# A nanobody against a DUF2726 domain-containing protein

Our target was a DUF2726 domain-containing protein from Enterobacteriaceae, possibly just one domain of it.

Target sequence: MDTKLRQLMSDEELEFFSHLTRLCPEGMIPLARIKLTEFVFPLAEYGTDLFYHDFKELNKLTVPFLIYSFKKKKPVCVIYYLKDNKVGFNDSLESWLENCQISLFKIESPKDLYLNEDFLSVLEGE

Starting nanobody, numbered sequentially along its chain: EVQLVESGGGVVQPGGSLRLSCVASRIDFSKSVFAWYRQTPGNQRDWLATIHTDGFATYADSVKGRFTVSRDNAKNTVYLQMNSLRPEDTALYYCRDLHRGYWGQGTLVTVSS

Co-folded model of the target and the binder:
């Protein structure tokens, strides 16, 4: 099997990610393109039919960006960058993240990161 | 307890220059990220520039090339050098500890003939 490199992020996504990287204080790091089920699981008991049914629904999603806290050992927020109108989204995502105490932000341009008080406060260092 | 104090505002003609200062006290300055904002009456505050702990700066498109943010950790001071000023730059200018949300009281810049 022959392979070739493809660009992981568009130039616009790379610029946005660079803003996230610079905004993160010590102890936090941005990550991109993380499968939702890497950090969110169904509440249903593992091994049951309900678990696998609910897992299948969660497993449809890959979040575009998140900020991970080393102290809390979890994401503190998920970020959707909406300048590109091809962003996949699920209406229930905010609720699922809220159950795990993870904030959801929808950002239309890099400038909005610096104007969103709730986002900036989530990144307060520990 | 934490204090951010802006200064250097004033009246200047179009095309002129001003240098704003923000002196921070009772804060771990070298580990803090600072930003400049401005506000005109009846409008929300607008972000202008951010100076990170390592000296990296980011700018809003409206001021890129005209404004320069910098920091002097020895003096606990953040600067905003404003060149090629326009009447549209007339505003109250604020310094902010970006993540902790501390604001200065602002310094007024008026650009008029």
């Amino acid at each position: 099997m022959d392979t070739k490199l493809r660009q992981l992020m568009s130039d616009e996504e790379l610029e946005f990610f660079s803003h996230l990287t610079r905004l993160c204080p010590e102890g936090m790091i941005p990550l991109a393109r993380i499968k939702l089920t890497e950090f969110v699981f169904p509440l249903a008991e593992y091994g049951t039919d309900l678990f696998y049914h609910d897992f299948k629904e969660l497993n449809k999603l890959t979040v575009p960006f998140l900020i991970y806290s080393f102290k809390k050992k979890k994401p503190v927020c998920v970020i959707y960058y909406l300048k590109d109108n091809k962003v996949g989204f699920n209406d229930s995502l905010e609720s699922w993240l809220e159950n795990c105490q993870i904030s959801l932000f929808k950002i239309e341009s890099p400038k909005d990161l610096y104007l969103n008080e709730d986002f900036l406060s989530v990144l307060e260092g520990e | 307890e934490v204090q951010l104090v802006e200064s250097g505002g004033g009246v200047v003609q179009p095309g002129g220059s001003l240098r704003l200062s923000c002196v921070a006290s009772r804060i771990d300055f070298s580990k803090s990220v600072f930003a400049w904002y401005r506000q005109t009456p009846g409008n929300q505050r607008d972000w202008l520039a951010t100076i990170h702990t390592d000296g990296f700066a980011t700018y809003a498109d409206s001021v890129k090339g005209r404004f320069t943010v910098s920091r002097d950790n020895a003096k606990n001071t953040v600067y905003l050098q404003m060149n090629s000023l326009r009447p549209e730059d007339t505003a109250l200018y604020y310094c902010r500890d970006l993540h902790r949300g501390y604001w200065g009281q602002g310094t007024l810049v008026t650009v008029s003939s």

The site comprised the target's helical residues His19, Arg22, Leu23, Lys111, Tyr114, Leu115, Glu117, Leu120, Ser121 and Leu123, plus Glu124 in a loop. The nanobody met it with CDR2, CDR3 and framework residues Tyr37, Asp46 and Trp47.

Every structure and outcome here was computed, so however believable an effect on binding looks, nobody has measured it. Each step mutated the baseline, meaning the best design so far, and was compared with it.

## The loops facing the target's Arg22 and Leu23

We began in CDR2, with serine in place of Asp54. It underperformed badly in silico. The aspartate had formed a salt bridge with the target's Arg22, and the variant found no reliable pose. A neutral hydroxyl presumably could not replace the charge.

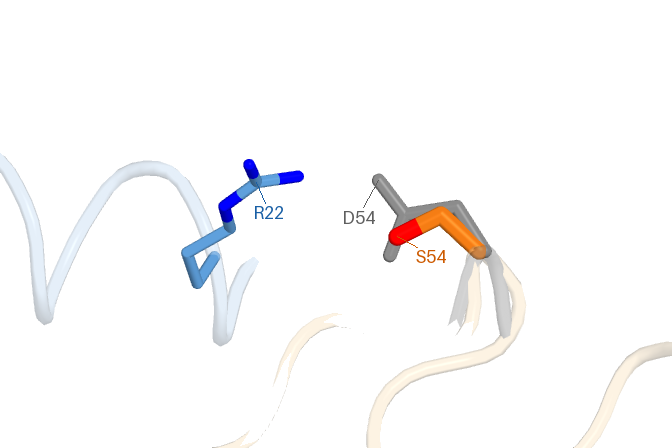
Serine in place of Asp54, laid onto the earlier pose beside Arg22, with the old side chain gray, the new one orange and target residues blue. Here and below, any dashes link polar atoms that lie close in one sampled model; the text follows the consensus of the predictions, so the two can differ.

Next came tyrosine in place of His99, in CDR3. The calculation favored it, and it became the baseline. Histidine had hydrogen-bonded to the target's backbone at Leu23 and Leu120, and lain against Leu23 and Leu123. Tyrosine kept the Leu23 bond and rested on Pro25, Leu123 and Glu124, perhaps helped by its longer reach. Elsewhere, the binder's Arg100 gained a salt bridge to the target's Glu124, while its Asp46 lost one to Lys111.

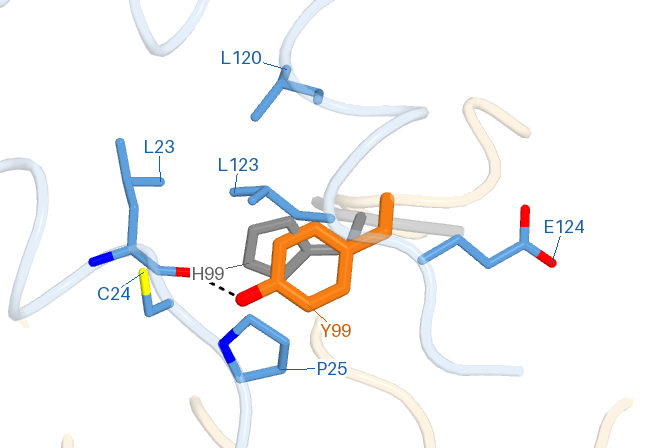
Tyrosine in place of His99, among the target's Leu23, Pro25, Leu123 and Glu124.

We then combined glutamate in place of Phe56, phenylalanine in place of Leu98 and asparagine in place of Tyr99. The trio was strongly disfavored by the calculation. The old residues had grazed the target's Arg22, covered Leu120 and bonded to Leu23, respectively. With no dependable pose afterward, we could not single out a cause.

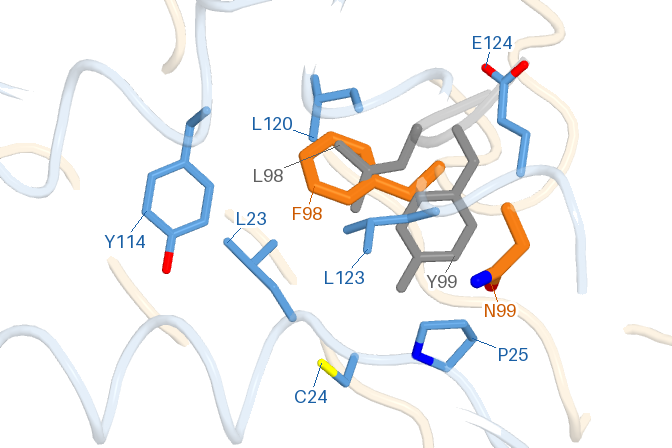
Asparagine in place of Tyr99 and phenylalanine in place of Leu98, near the target's Leu23, Tyr114 and Leu120.

Another step put phenylalanine in place of Leu98, valine in place of Tyr99 and asparagine in place of Arg100. This also underperformed heavily in silico, yielding no trustworthy complex. It removed both the tyrosine and the charge paired with the target's Glu124, so the causes stayed entangled.

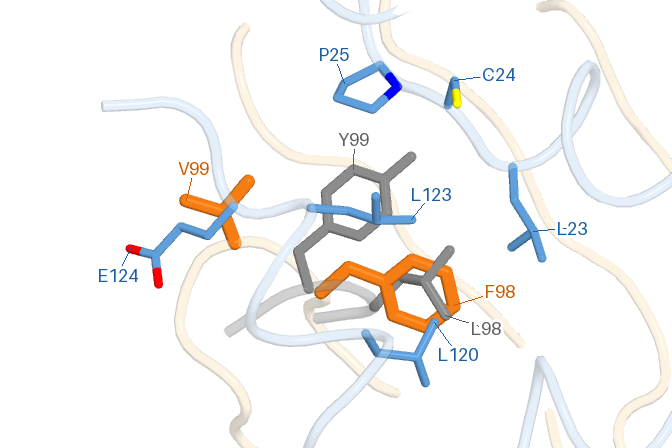
Valine in place of Tyr99 and phenylalanine in place of Leu98, laid onto the earlier pose near the target's Leu23, Leu120 and Glu124.

Back in CDR2, phenylalanine in place of His52 outperformed the baseline in silico and was carried forward. Histidine's hydrogen bond to the backbone of the target's Arg22 gave way to packing against Arg22 and Leu23. A nonpolar ring plausibly suits leucine and the hydrocarbon stem of arginine. The salt bridges from the binder's Asp46 and Asp54 also reappeared.

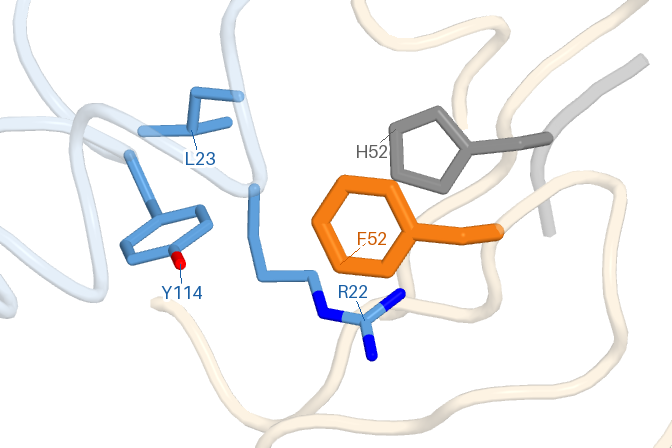
Phenylalanine in place of His52, beside the target's Arg22, Leu23 and Tyr114.

With isoleucine in place of Phe56, the calculation showed no real preference, and the baseline stood. Both side chains leaned on the target's Arg22, suggesting that this contact did not require a ring.

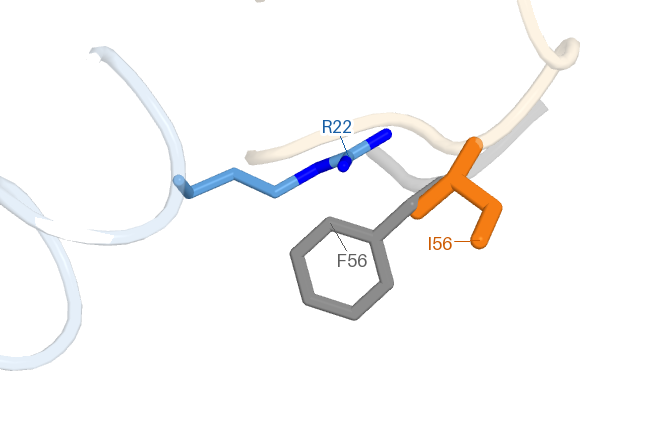
Isoleucine in place of Phe56, next to the target's Arg22.

## CDR3 and the surface around the target's Tyr114 and Leu120

Alanine in place of Tyr99 was disfavored by the calculation. In this baseline, tyrosine bonded to the backbone of the target's Leu23 and packed against Leu23, Leu120, Leu123 and Glu124. Alanine's methyl group only brushed the last three, and the lost contact may have contributed.

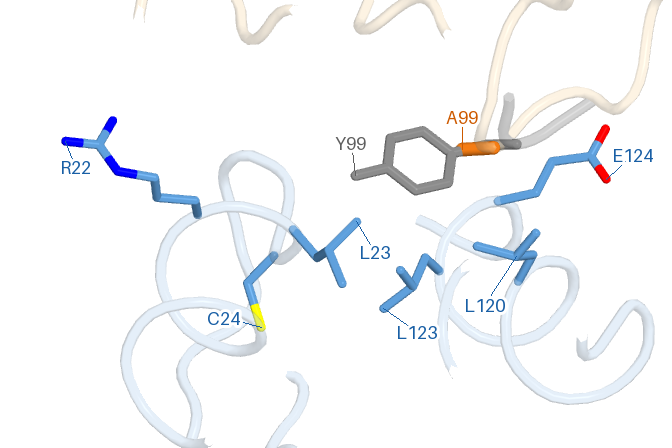
Alanine in place of Tyr99, among the target's Leu23, Leu120, Leu123 and Glu124.

In CDR2, we tried tryptophan in place of Thr50, which underperformed by a wide margin in silico. Threonine had sat against the target's Tyr114, whereas the variant could not be placed reliably. There was probably too little room for an indole ring.

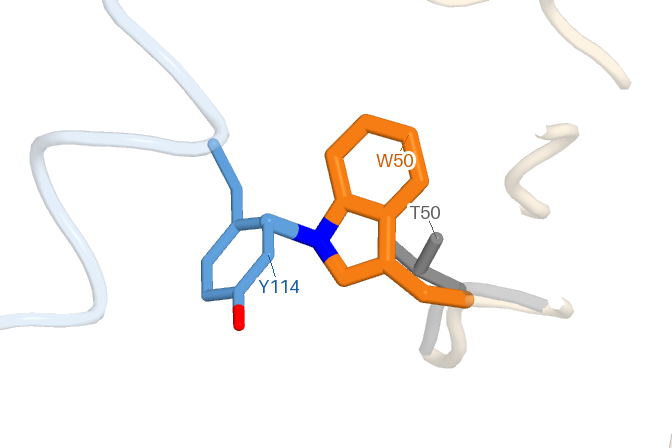
Tryptophan in place of Thr50, by the target's Tyr114.

Serine in place of Tyr99 came out about even in silico, so tyrosine stayed. Serine lost the bond to the target's Leu23 and merely skimmed Leu123 and Glu124, while the binder's Phe52 and Leu98 picked up Tyr114. The contacts did not explain why serine fared better than alanine, but size alone could not be the rule.

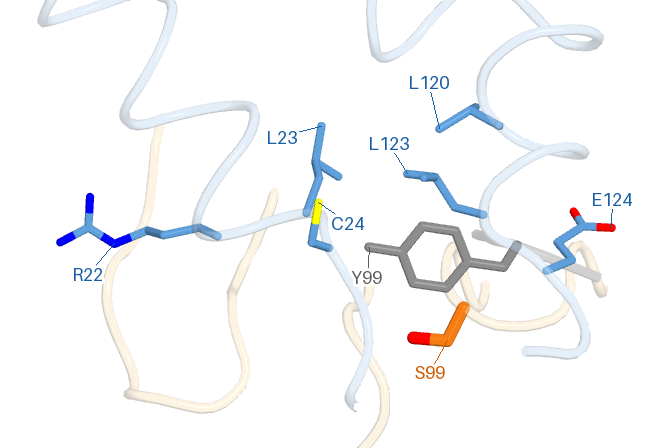
Serine in place of Tyr99, near the target's Leu23, Leu123 and Glu124.

Leucine in place of Tyr99 was neither favored nor disfavored by the calculation. It too lacked the hydrogen bond, but lay against the target's Pro25 and Leu123, reasonable partners for an aliphatic side chain. Evidently that bond was dispensable.

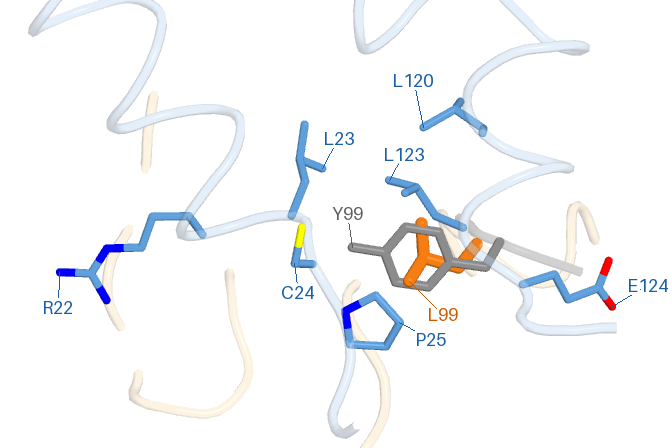
Leucine in place of Tyr99, near the target's Leu23, Pro25 and Leu123.

The following step joined leucine in place of Phe52, phenylalanine in place of Leu98 and asparagine in place of Tyr99. The calculation strongly disfavored it. Contacts with the target's Arg22, Leu23 and Leu120 were disturbed together and no credible pose emerged, leaving the individual effects unknown.

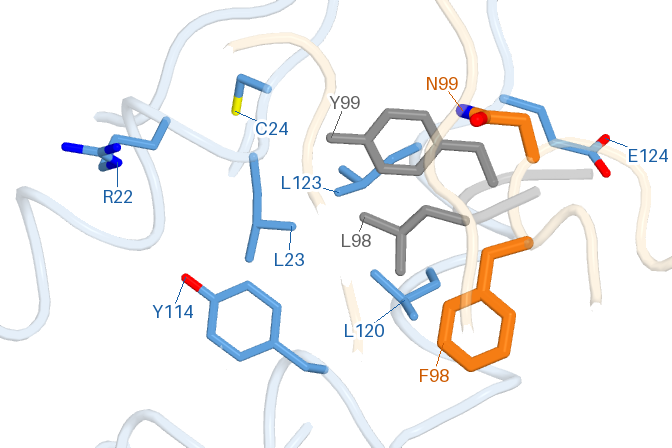
Asparagine in place of Tyr99 and phenylalanine in place of Leu98, with the target's Leu23, Tyr114 and Leu120.

## CDR1 and the charged positions

In CDR1, arginine in place of Lys31 made no appreciable difference in silico and was not kept. The charge was unchanged, and neither residue touched the target consistently.

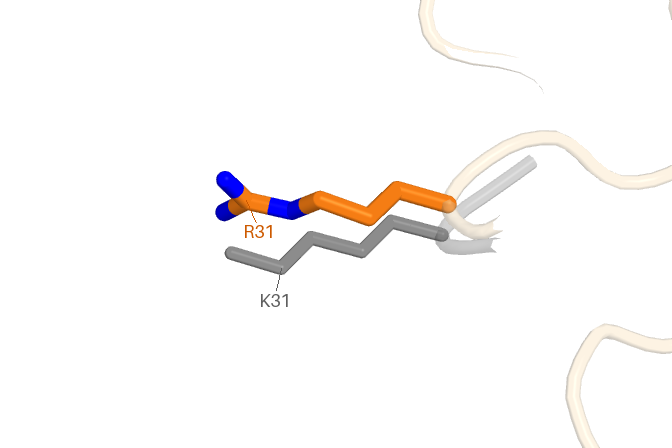
Arginine in place of Lys31, with no target residue close enough to draw.

Methionine in place of Arg100 ran level with the baseline in silico, and arginine remained. Each rested against the target's Glu124, which suggested that this CDR3 position did not need a positive charge.

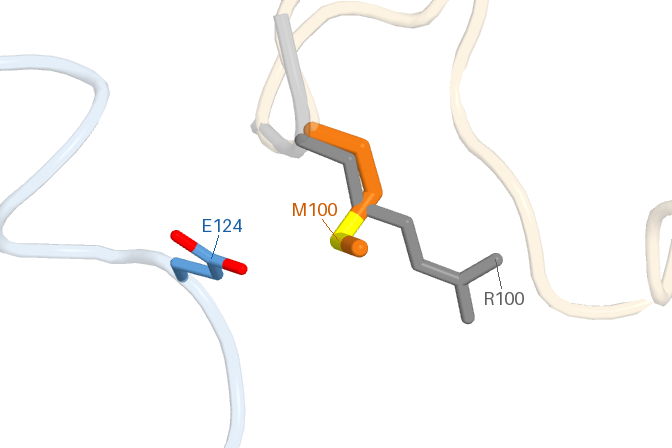
Methionine in place of Arg100, against the target's Glu124.

We returned to CDR2 with glycine in place of Asp54. It was heavily disfavored by the calculation. As with serine, the salt bridge to the target's Arg22 was removed and no convincing pose remained, again pointing to the carboxylate.

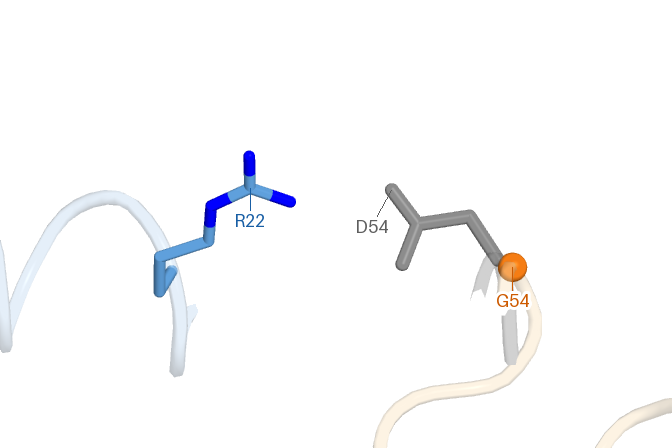
Glycine in place of Asp54, laid onto the earlier pose beside the target's Arg22.

## Across CDR2 and CDR3

Then came glutamine in place of Phe56, valine in place of Thr58 and phenylalanine in place of Leu98. Together they outperformed the baseline in silico, and all were carried forward. Glutamine only grazed the target's Arg22, where phenylalanine had packed, and valine, like threonine, made just glancing contact. But where Leu98 had covered the target's Leu120, Phe98 spanned Leu23, Tyr114 and Leu120.

That broader hydrophobic contact was an attractive explanation, though no variant isolated it. The earlier combinations containing Phe98 had all replaced Tyr99 too, whereas this one retained it.

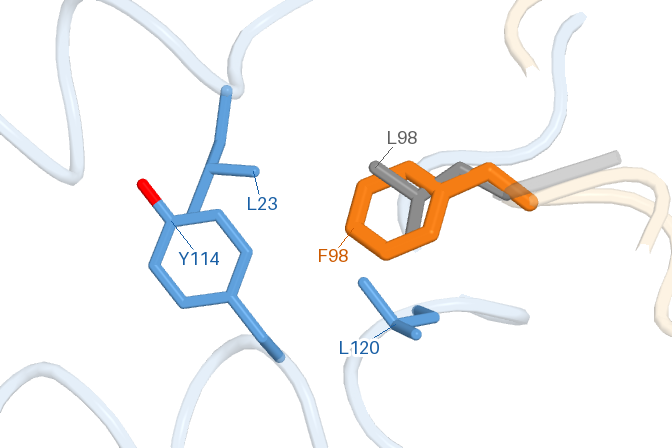
Phenylalanine in place of Leu98, among the target's Leu23, Tyr114 and Leu120.

Arginine in place of Gln56, asparagine in place of Arg96 and isoleucine in place of Tyr99 together underperformed severely in silico. No reliable complex was found. The mutations brought positive charge near the target's Arg22, removed the salt bridge from the binder's Arg96 to Glu117, and dropped the tyrosine's bond to Leu23. Any of these might have contributed.

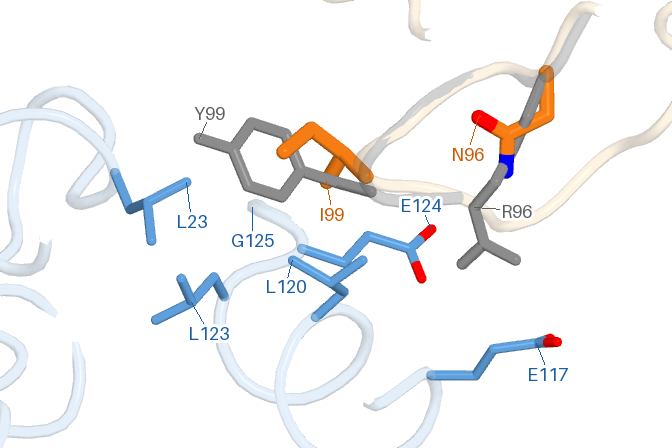
Isoleucine in place of Tyr99 and asparagine in place of Arg96, laid onto the earlier pose near the target's Leu23, Glu117 and Leu120.

Asparagine in place of Asp54 was disfavored by the calculation. The complex still formed in the model, but the salt bridge to the target's Arg22 vanished and asparagine made no lasting contact. Because the two side chains are so alike in shape, this was the clearest argument for the negative charge.

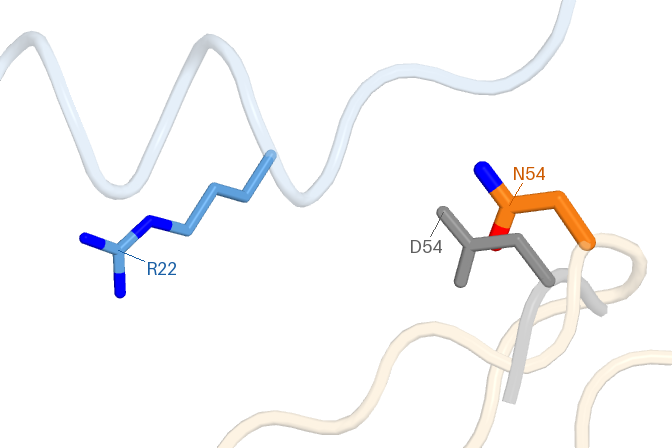
Asparagine in place of Asp54, near the target's Arg22.

We also tested tyrosine in place of Gln56, leucine in place of Phe98 and threonine in place of Arg100. The calculation saw a near tie, so the baseline held. Tyrosine settled against the target's Arg22, leucine kept only Tyr114 of the ring's partners, and threonine scarcely reached Glu124. Gains and losses may have canceled.

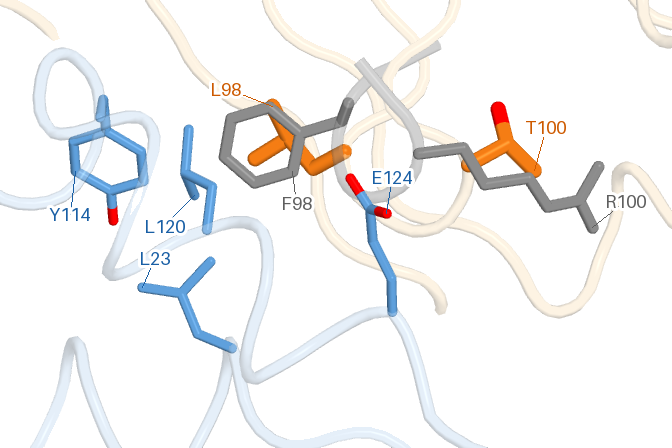
Leucine in place of Phe98 and threonine in place of Arg100, with the target's Leu23, Tyr114, Leu120 and Glu124.

## The whole interface

The best design carried Phe52, Gln56, Val58, Phe98 and Tyr99. It far outperformed the starting nanobody in silico, and its interface was predicted with confidence.

Final sequence: EVQLVESGGGVVQPGGSLRLSCVASRIDFSKSVFAWYRQTPGNQRDWLATIFTDGQAVYADSVKGRFTVSRDNAKNTVYLQMNSLRPEDTALYYCRDFYRGYWGQGTLVTVSS

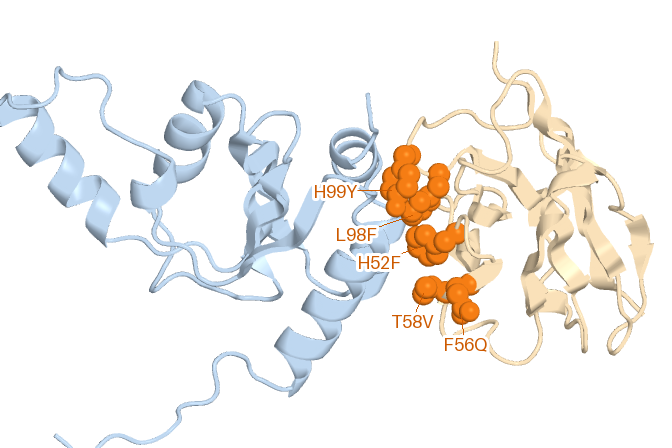
The final complex, with the target pale blue, the binder pale orange and side chains that differ from the start as orange spheres.

What did this target want? The predictions favored aspartate at binder position 54, paired with the target's Arg22, and phenylalanine at 52, against Arg22 and Leu23. In CDR3 they favored tyrosine over histidine at 99, although serine and leucine were comparable. Phenylalanine at 98 covered the target's Leu23, Tyr114 and Leu120, but was favored only as part of a combination. Positions 31, 56 and 100 tolerated the single mutations tried.

The modelled interface also rested on the binder's Tyr37 and Trp47 over the target's Tyr114 and Leu115, and on salt bridges from its Asp46 to Lys111 and its Arg96 to Glu117. None of those binder residues was mutated alone. The predictions argued against a neutral residue at 54, tryptophan at 50, alanine at 99, and the tested combinations that replaced Tyr99 along with other interface residues.